Biochemist: The target is TomA0 from Burkholderiales: MRNQSVVEQPIAIDPSDRFVKVTRINPQGFVEFEFAIGTPELCVELMLPPTAFEEFCLAQKASRLDAFGNFVRH
The starting nanobody, numbered sequentially like the target, is: DVQLVESGGGLVQPGGSLRLSCAASGRTISNLLTGWFRQAPGKEREFVVAINRNGITIDAVSLEGRFTISRDNAKNTVYLQINSLRPEDTAVYYCASVERSGRLSYPPDDDDQYWGQGTLVTVSS

Backbone model:
């Protein structure tokens, strides 16, 4: 039984991949998130208003992660 | 109280290099999340690089790896090495830091973080 989806895509970690994981929306409405390159756990903590956050994600070409570290659907 | 003082800006030719410094007082820099931001004439302040409390560094993709942040805990200073300078790198460069549980923000609300006064980098032939 062979599955084409195991053809190294999820295993081939590109050290230049960028990730954003939203951790909270604060009481003022700012999006609090972690921004990482290569490994989502090695991150810096940022926060931005929602519009600036969306622009940041596009500008950084970052993949969105949910709270469990899974990619958010496109 | 925390004070950040940037230095090292100046006029430089395209292709050149500069090292900016952000000297901290009032707190130990290794306990802070520190980043560099820049604001070009007529543009909004933008993220450049950051270094977290564990020494992990993150840069903006548009800089193409030309900018490197580092920290010297003995001098309580964060540095920004800027290589292969281009005219579009002309901007005022700001150092900003937040305490332990804080998150770096830019703009508009930065009441919870410390900013330096900025240092001007001009790249002109």
């Amino acid at each position: 039984m062979r599955n084409q989806s195991v053809v190294e895509q999820p295993i081939a970690i590109d050290p230049s991949d960028r990730f954003v994981k939203v951790t909270r929306i604060n009481p003022q409405g700012f999006v609090e998130f972690e921004f990482a390159i290569g490994t989502p756990e090695l991150c810096v903590e940022l926060m931005l208003p929602p519009t600036a956050f969306e622009e940041f994600c596009l500008a950084q070409k970052a993949s969105r992660l949910d709270a469990f570290g899974n990619f958010v659907r496109h | 109280d925390v004070q950040l003082v940037e230095s090292g800006g100046g006029l430089v030719q395209p292709g050149g290099s500069l090292r900016l410094s952000c000297a901290a007082s009032g707190r130990t820099i290794s306990n802070l999340l520190t980043g560099w931001f820049r604001q070009a004439p007529g543009k909004e302040r933008e993220f450049v690089v950051a270094i977290n409390r564990n020494g992990i560094t993150i840069d903006a993709v548009s800089l193409e790896g030309r900018f490197t942040i580092s920290r010297d805990n003995a001098k309580n200073t964060v540095y920004l090495q800027i290589n292969s300078l281009r005219p579009e790198d002309t901007a005022v460069y700001y150092c900003a830091s937040v305490e332990r549980s804080g998150r770096l923000s830019y703009p508009p609300d930065d009441d919870d973080q410390y900013w330096g006064q900025g240092t001007l980098v001009t790249v002109s032939s």

Structural biologist: Every structure and binding change here is computed, and none is confirmed by measurement.

Biochemist: Binder Leu32 has no steady contact, and Tyr106 rests against target Leu48. Do L32R and Y106F reduce affinity?

Structural biologist: Yes, predicted affinity falls sharply. No reliable complex emerges, so the cause is unclear. The starting design remains our template.

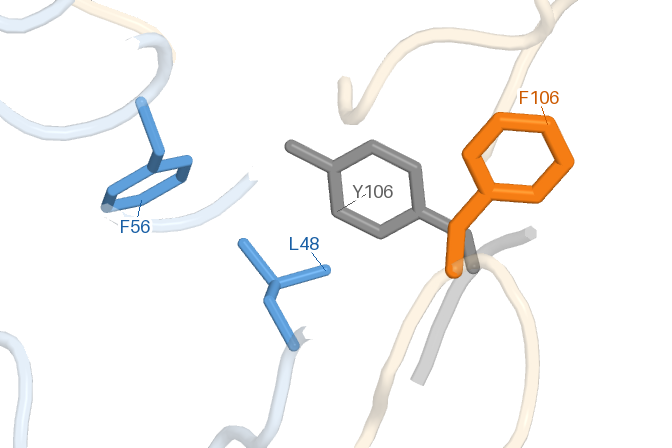
Y106F overlaid on the template's pose near target Leu48 and Phe56, with the old side chain gray, the new orange and target residues blue. Each close-up shows one of several predicted models, with close polar atoms joined by dashes; a bond that most other predictions lack is treated as absent in the text.

Biochemist: Binder Ile56 touches target Leu42. Does I56M, with Y106F again, make a weaker binder?

Structural biologist: Yes, weaker in the prediction. Met56 keeps that contact, and Phe106 touches target Leu48 and Phe56, so the contacts don't explain the decline.

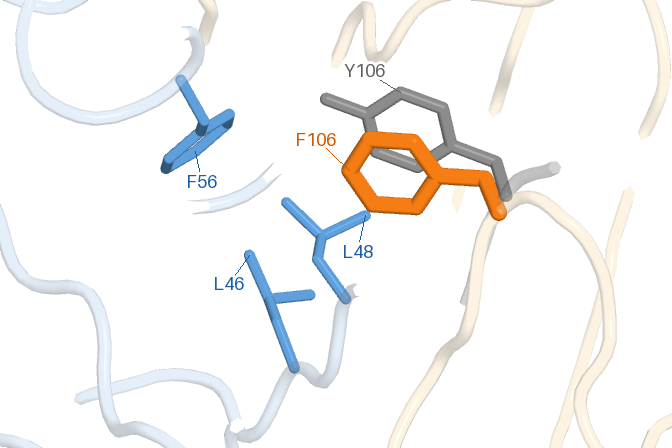
Y106F with target Leu46, Leu48 and Phe56.

Biochemist: Will I56L engage the target more strongly alongside D109Y, at a CDR3 position with no steady contact?

Structural biologist: No, about as strongly in the model, so the template stays. Leu56 adds target Cys43 and Tyr109 reaches target Phe30, but binder Ser105 loses its hydrogen bond to target Met47. Gains and losses may cancel.

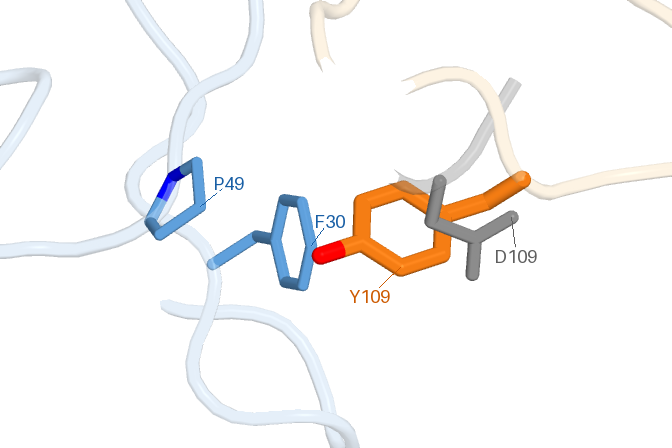
D109Y with target Phe30 and Pro49.

Biochemist: In CDR2, Asn54 has no steady partner, while Ile58 meets target Phe35, Ala36, Ile37 and Val44. Say whether N54L with I58V raises binding.

Structural biologist: It does, by prediction, and this variant becomes the template. Leu54 remains unengaged, and Val58 keeps all those contacts except Ala36. Binder Ala50 also leaves target Val44. Smaller valine may fit this hydrophobic patch better, but either mutation could be responsible.

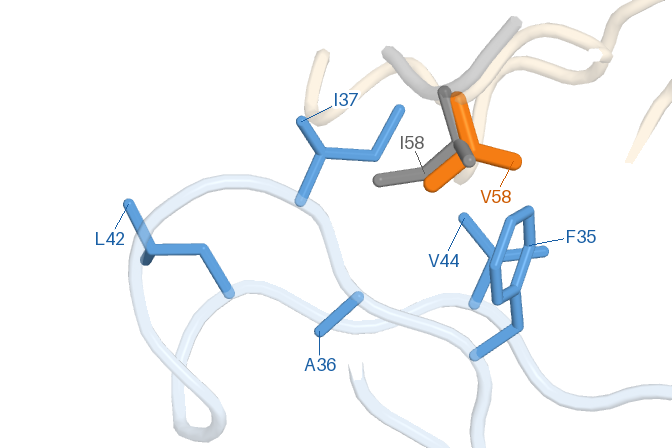
I58V with target Phe35, Ala36, Ile37, Leu42 and Val44.

Biochemist: Binder Val58 now sits against target Phe35, Ile37 and Val44, while Ser105 touches target Met47 and hydrogen-bonds to its backbone. Do V58T and S105G improve binding, or are they a liability?

Structural biologist: A large predicted liability. Thr58 keeps the same neighbors but brings a hydroxyl among nonpolar groups. Gly105 only grazes target Met47, although binder Tyr106 gains a backbone bond there. Either the added polarity or a looser loop could cost.

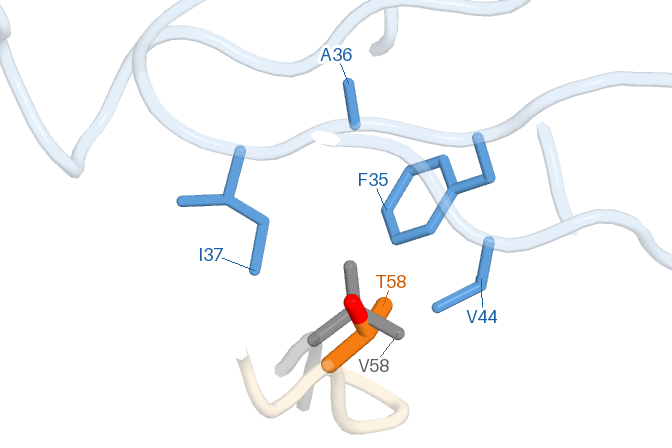
V58T with target Phe35, Ala36, Ile37 and Val44.

Biochemist: Leu33 in CDR1 lies against target Val44 and Glu45. Give me a call on L33V with the reversion V58I: keep, cut or indifferent?

Structural biologist: Cut; modelled binding is much worse. Val33 only brushes target Val44, and although Ile58 adds target Leu46, binder Leu104 loses its backbone bond to target Glu45. Valine may be too short at position 33.

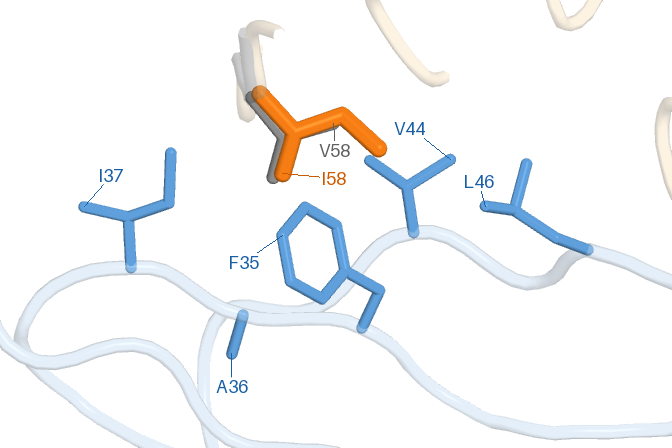
V58I with target Phe35, Ala36, Ile37, Val44 and Leu46.

Biochemist: Binder Leu104 makes backbone hydrogen bonds with target Glu45 and Met47 and touches Leu46. Does L104H, with V58F in the hydrophobic patch, reduce affinity?

Structural biologist: Yes, computed affinity drops steeply, with no dependable pose. Phenylalanine may crowd the patch, or histidine may disturb the pairing with the target's strand.

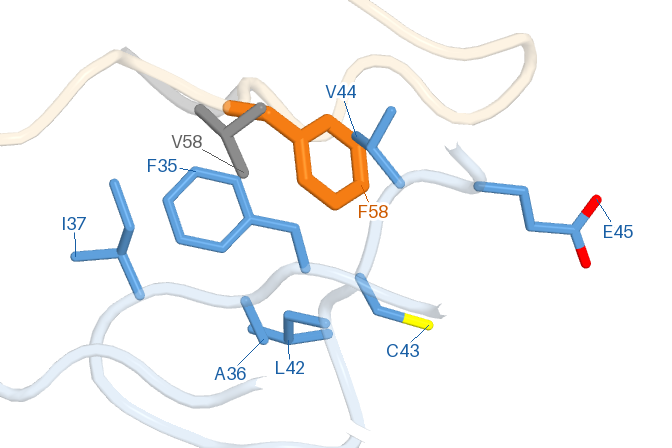
V58F overlaid on the template's pose near target Phe35, Ile37 and Val44.

Biochemist: Binder Arg103 forms a salt bridge with target Glu32, hydrogen-bonds to Thr23 and lies along Glu45, Leu46 and Met47. Does R103H with V58F make a weaker binder?

Structural biologist: Yes, far weaker by prediction, and the placement is uncertain. Histidine lacks arginine's reach and dependable charge, but V58F might suffice to explain this.

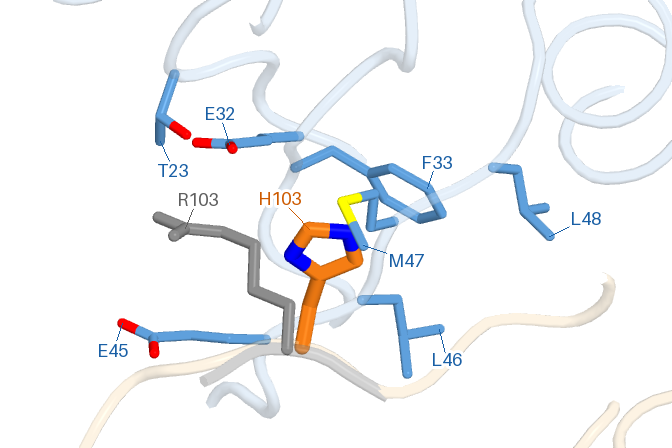
R103H overlaid on the template's pose near target Thr23, Glu32, Glu45 and Met47.

Biochemist: Binder Gly102 skims target Glu45, and Tyr106 covers target Leu48. Will G102W and Y106K strengthen engagement?

Structural biologist: No, expect much weaker binding. The model finds no convincing arrangement. Tryptophan may not fit the turn, and lysine puts a charge beside a nonpolar partner.

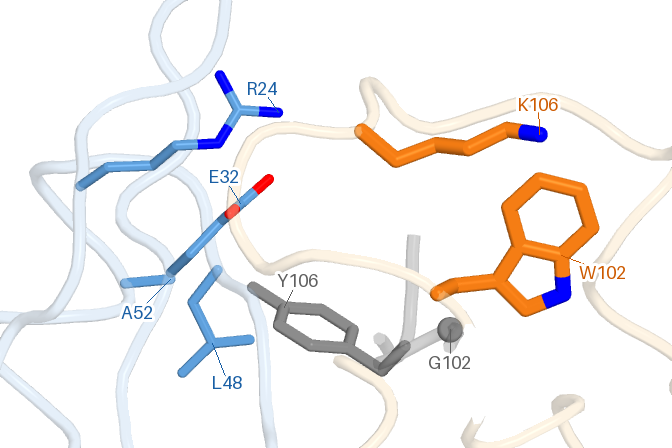
Y106K and G102W overlaid on the template's pose near target Arg24, Glu32, Leu48 and Ala52.

Biochemist: Binder Asp59 holds target Arg18 through a salt bridge and a backbone hydrogen bond. Say whether D59L with Y106I raises binding.

Structural biologist: It doesn't; predicted binding falls. Leu59 keeps the backbone bond but loses the salt bridge, Ile106 only grazes target Met47, Leu48 and Pro49, and binder Ser105 loses its hydrogen bond. Both the charge and the ring plausibly matter.

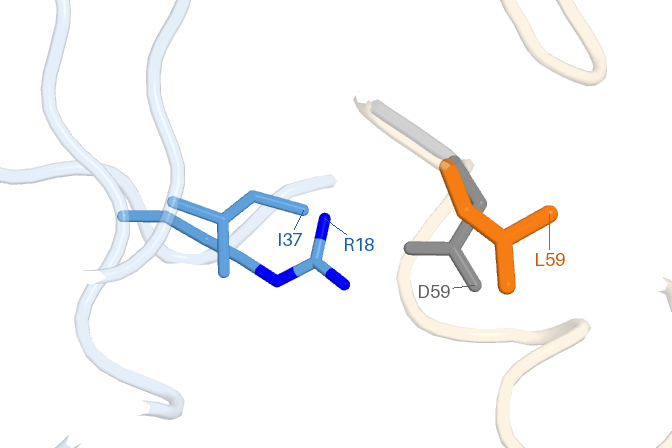
D59L with target Arg18 and Ile37.

Biochemist: Do D59N and S105D, at those contacts with target Arg18 and Met47, help or hurt?

Structural biologist: They hurt badly in the prediction, leaving no trustworthy pose. Asparagine cannot form the salt bridge, and aspartate may sit poorly beside the target's backbone.

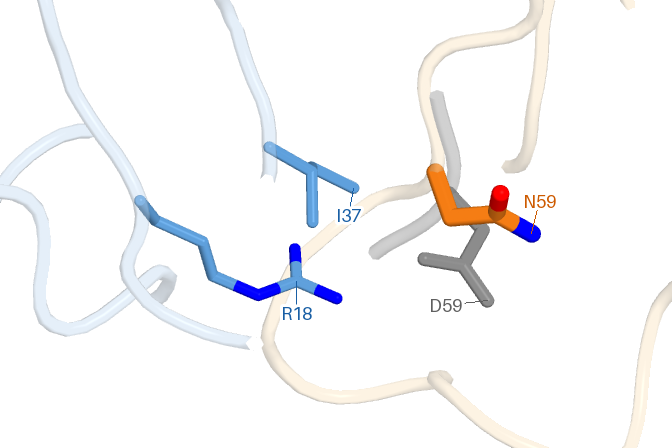
D59N overlaid on the template's pose near target Arg18 and Ile37.

Biochemist: Binder Pro107 touches target Pro49. What's your call on P107A with V58I?

Structural biologist: Cut; computed binding worsens greatly. Both positions keep their partners, so contacts don't account for it. Proline may help hold CDR3 in shape, though the isoleucine could contribute.

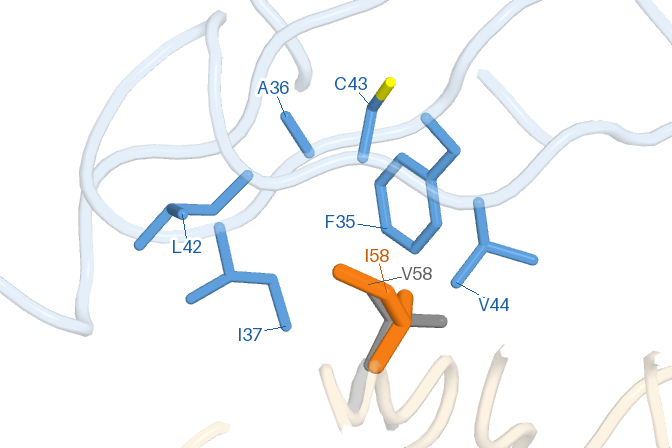
V58I with target Phe35, Ile37, Val44 and their neighbors.

Biochemist: Do V58T in the patch and L104F at the strand pairing lower affinity?

Structural biologist: Yes, substantially in the model, which cannot settle on a complex. Threonine's polarity is suspect again, as is a bulky ring at position 104.

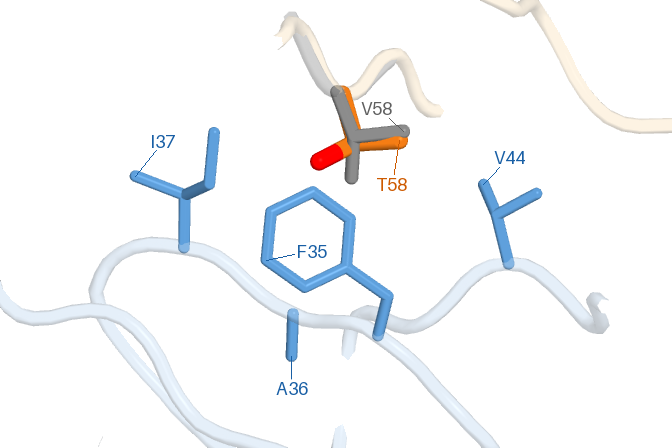
V58T overlaid on the template's pose near target Phe35, Ala36, Ile37 and Val44.

Biochemist: Binder Leu104 and Ser105 both hydrogen-bond to target Met47. Do L104I and S105P weaken the binder?

Structural biologist: Yes, it is predicted to be far weaker, without a credible pose. Proline removes serine's hydroxyl and constrains the backbone, which could spoil the pairing, as could isoleucine's branching.

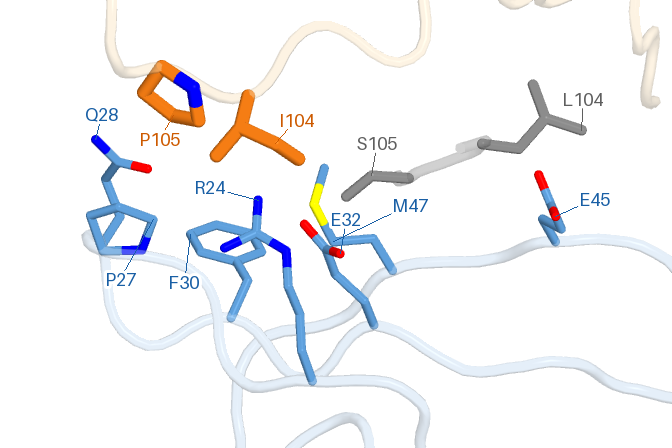
L104I and S105P overlaid on the template's pose near target Phe30, Glu32, Glu45 and Met47.

Biochemist: Will I56L, beside target Leu42, and S105M, beside target Met47, give stronger engagement?

Structural biologist: No, much weaker by prediction. Both keep their neighbors, but Met105 lacks serine's hydrogen bond. I56L appeared in a neutral variant earlier, so S105M is the likelier cause. That variant lost the bond too, so bulk may be the trouble.

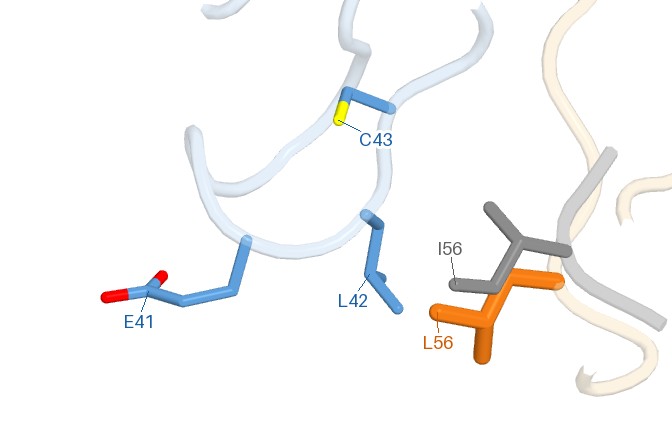
I56L with target Glu41, Leu42 and Cys43.

Biochemist: Binder Asp110 just brushes target Met47. Say whether D110S with L104P, at the strand pairing, raises binding.

Structural biologist: It doesn't; modelled binding falls a long way, and no reliable pose remains. Proline has no amide hydrogen to donate, so it probably breaks the pairing.

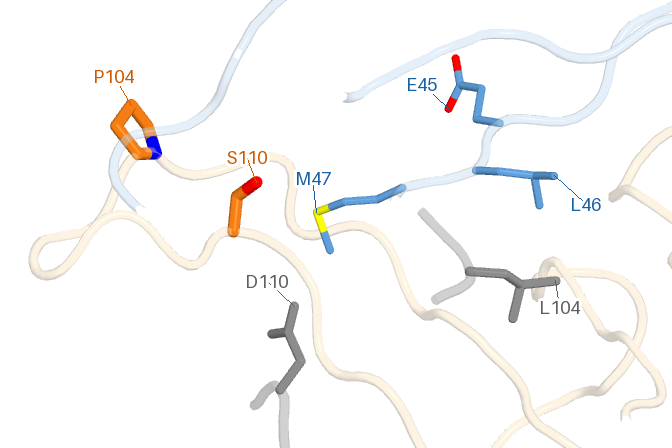
L104P and D110S overlaid on the template's pose near target Glu45, Leu46 and Met47.

Biochemist: Binder Leu33 and Val58 both contact target Val44. Are L33E and V58A an improvement or a liability?

Structural biologist: A severe predicted liability, with the complex unresolved. Glutamate may repel target Glu45, and alanine may underfill the patch.

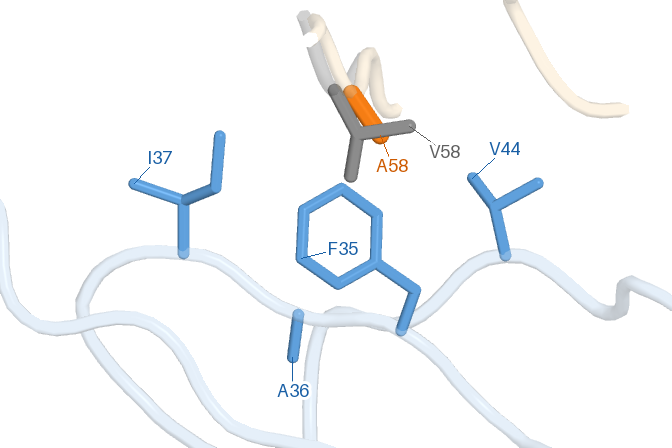
V58A overlaid on the template's pose near target Phe35, Ala36, Ile37 and Val44.

Biochemist: Binder Asp110 hardly reaches target Met47, and Asp111 has no steady contact. Keep or cut D110T with D111V?

Structural biologist: Keep; predicted binding improves, making this the template. Thr110 meets target Phe30, and Val111 settles against target Met47. Replacing two charges with less polar groups probably suits this nonpolar surface, though their shares can't be separated.

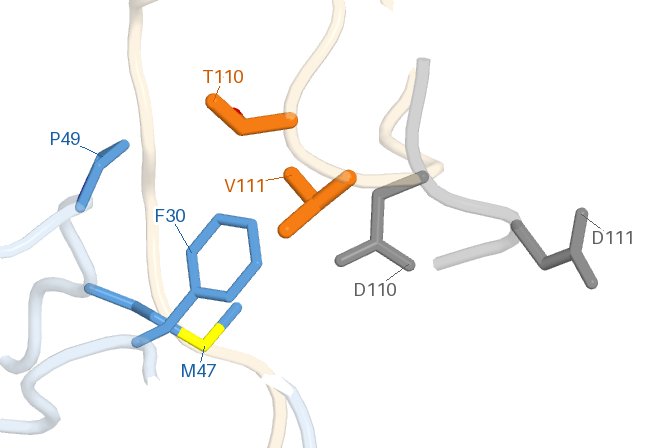
D110T and D111V with target Phe30, Met47 and Pro49, the old binder overlaid on the new pose.

Biochemist: Which design is best overall?

Structural biologist: That one, carrying N54L, I58V, D110T and D111V. It is predicted to bind far better than the start, with a confidently modelled interface: DVQLVESGGGLVQPGGSLRLSCAASGRTISNLLTGWFRQAPGKEREFVVAINRLGITVDAVSLEGRFTISRDNAKNTVYLQINSLRPEDTAVYYCASVERSGRLSYPPDTVDQYWGQGTLVTVSS

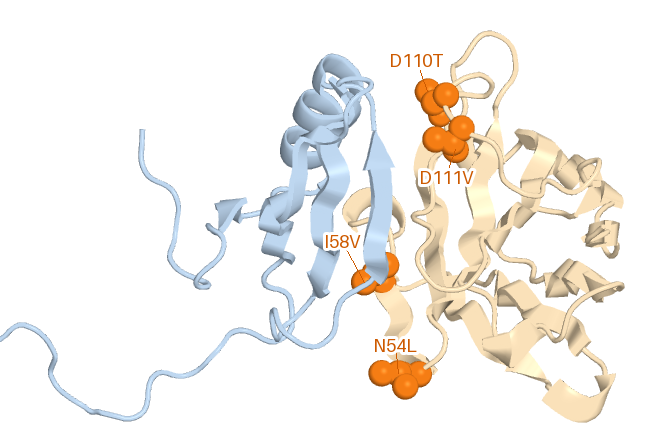
The whole final complex, with the target pale blue, the binder pale orange and side chains changed from the start as orange spheres.

Biochemist: What does this target want from a binder?

Structural biologist: The predictions favor a CDR3 paired with the target strand from Glu45 to Met47, with leucine at binder position 104 and small, polar serine at 105. Around them, binder Arg103 bridges to target Glu32, Tyr106 covers target Leu48 and Phe56, and Pro107 meets target Pro49. Uncharged residues at 110 and 111 suit target Phe30 and Met47.

Elsewhere, they favor compact, nonpolar valine at binder position 58 against target Phe35, Ile37 and Val44, leucine at 33 beside target Val44, and aspartate at 59 for target Arg18. Framework Phe47 and Val61 also contact the target, but are never varied.

They disfavor rings, polar groups or alanine at 58, proline or rings at 104 and 105, and losing either salt bridge. Since every variant pairs two mutations, these individual preferences remain inferences.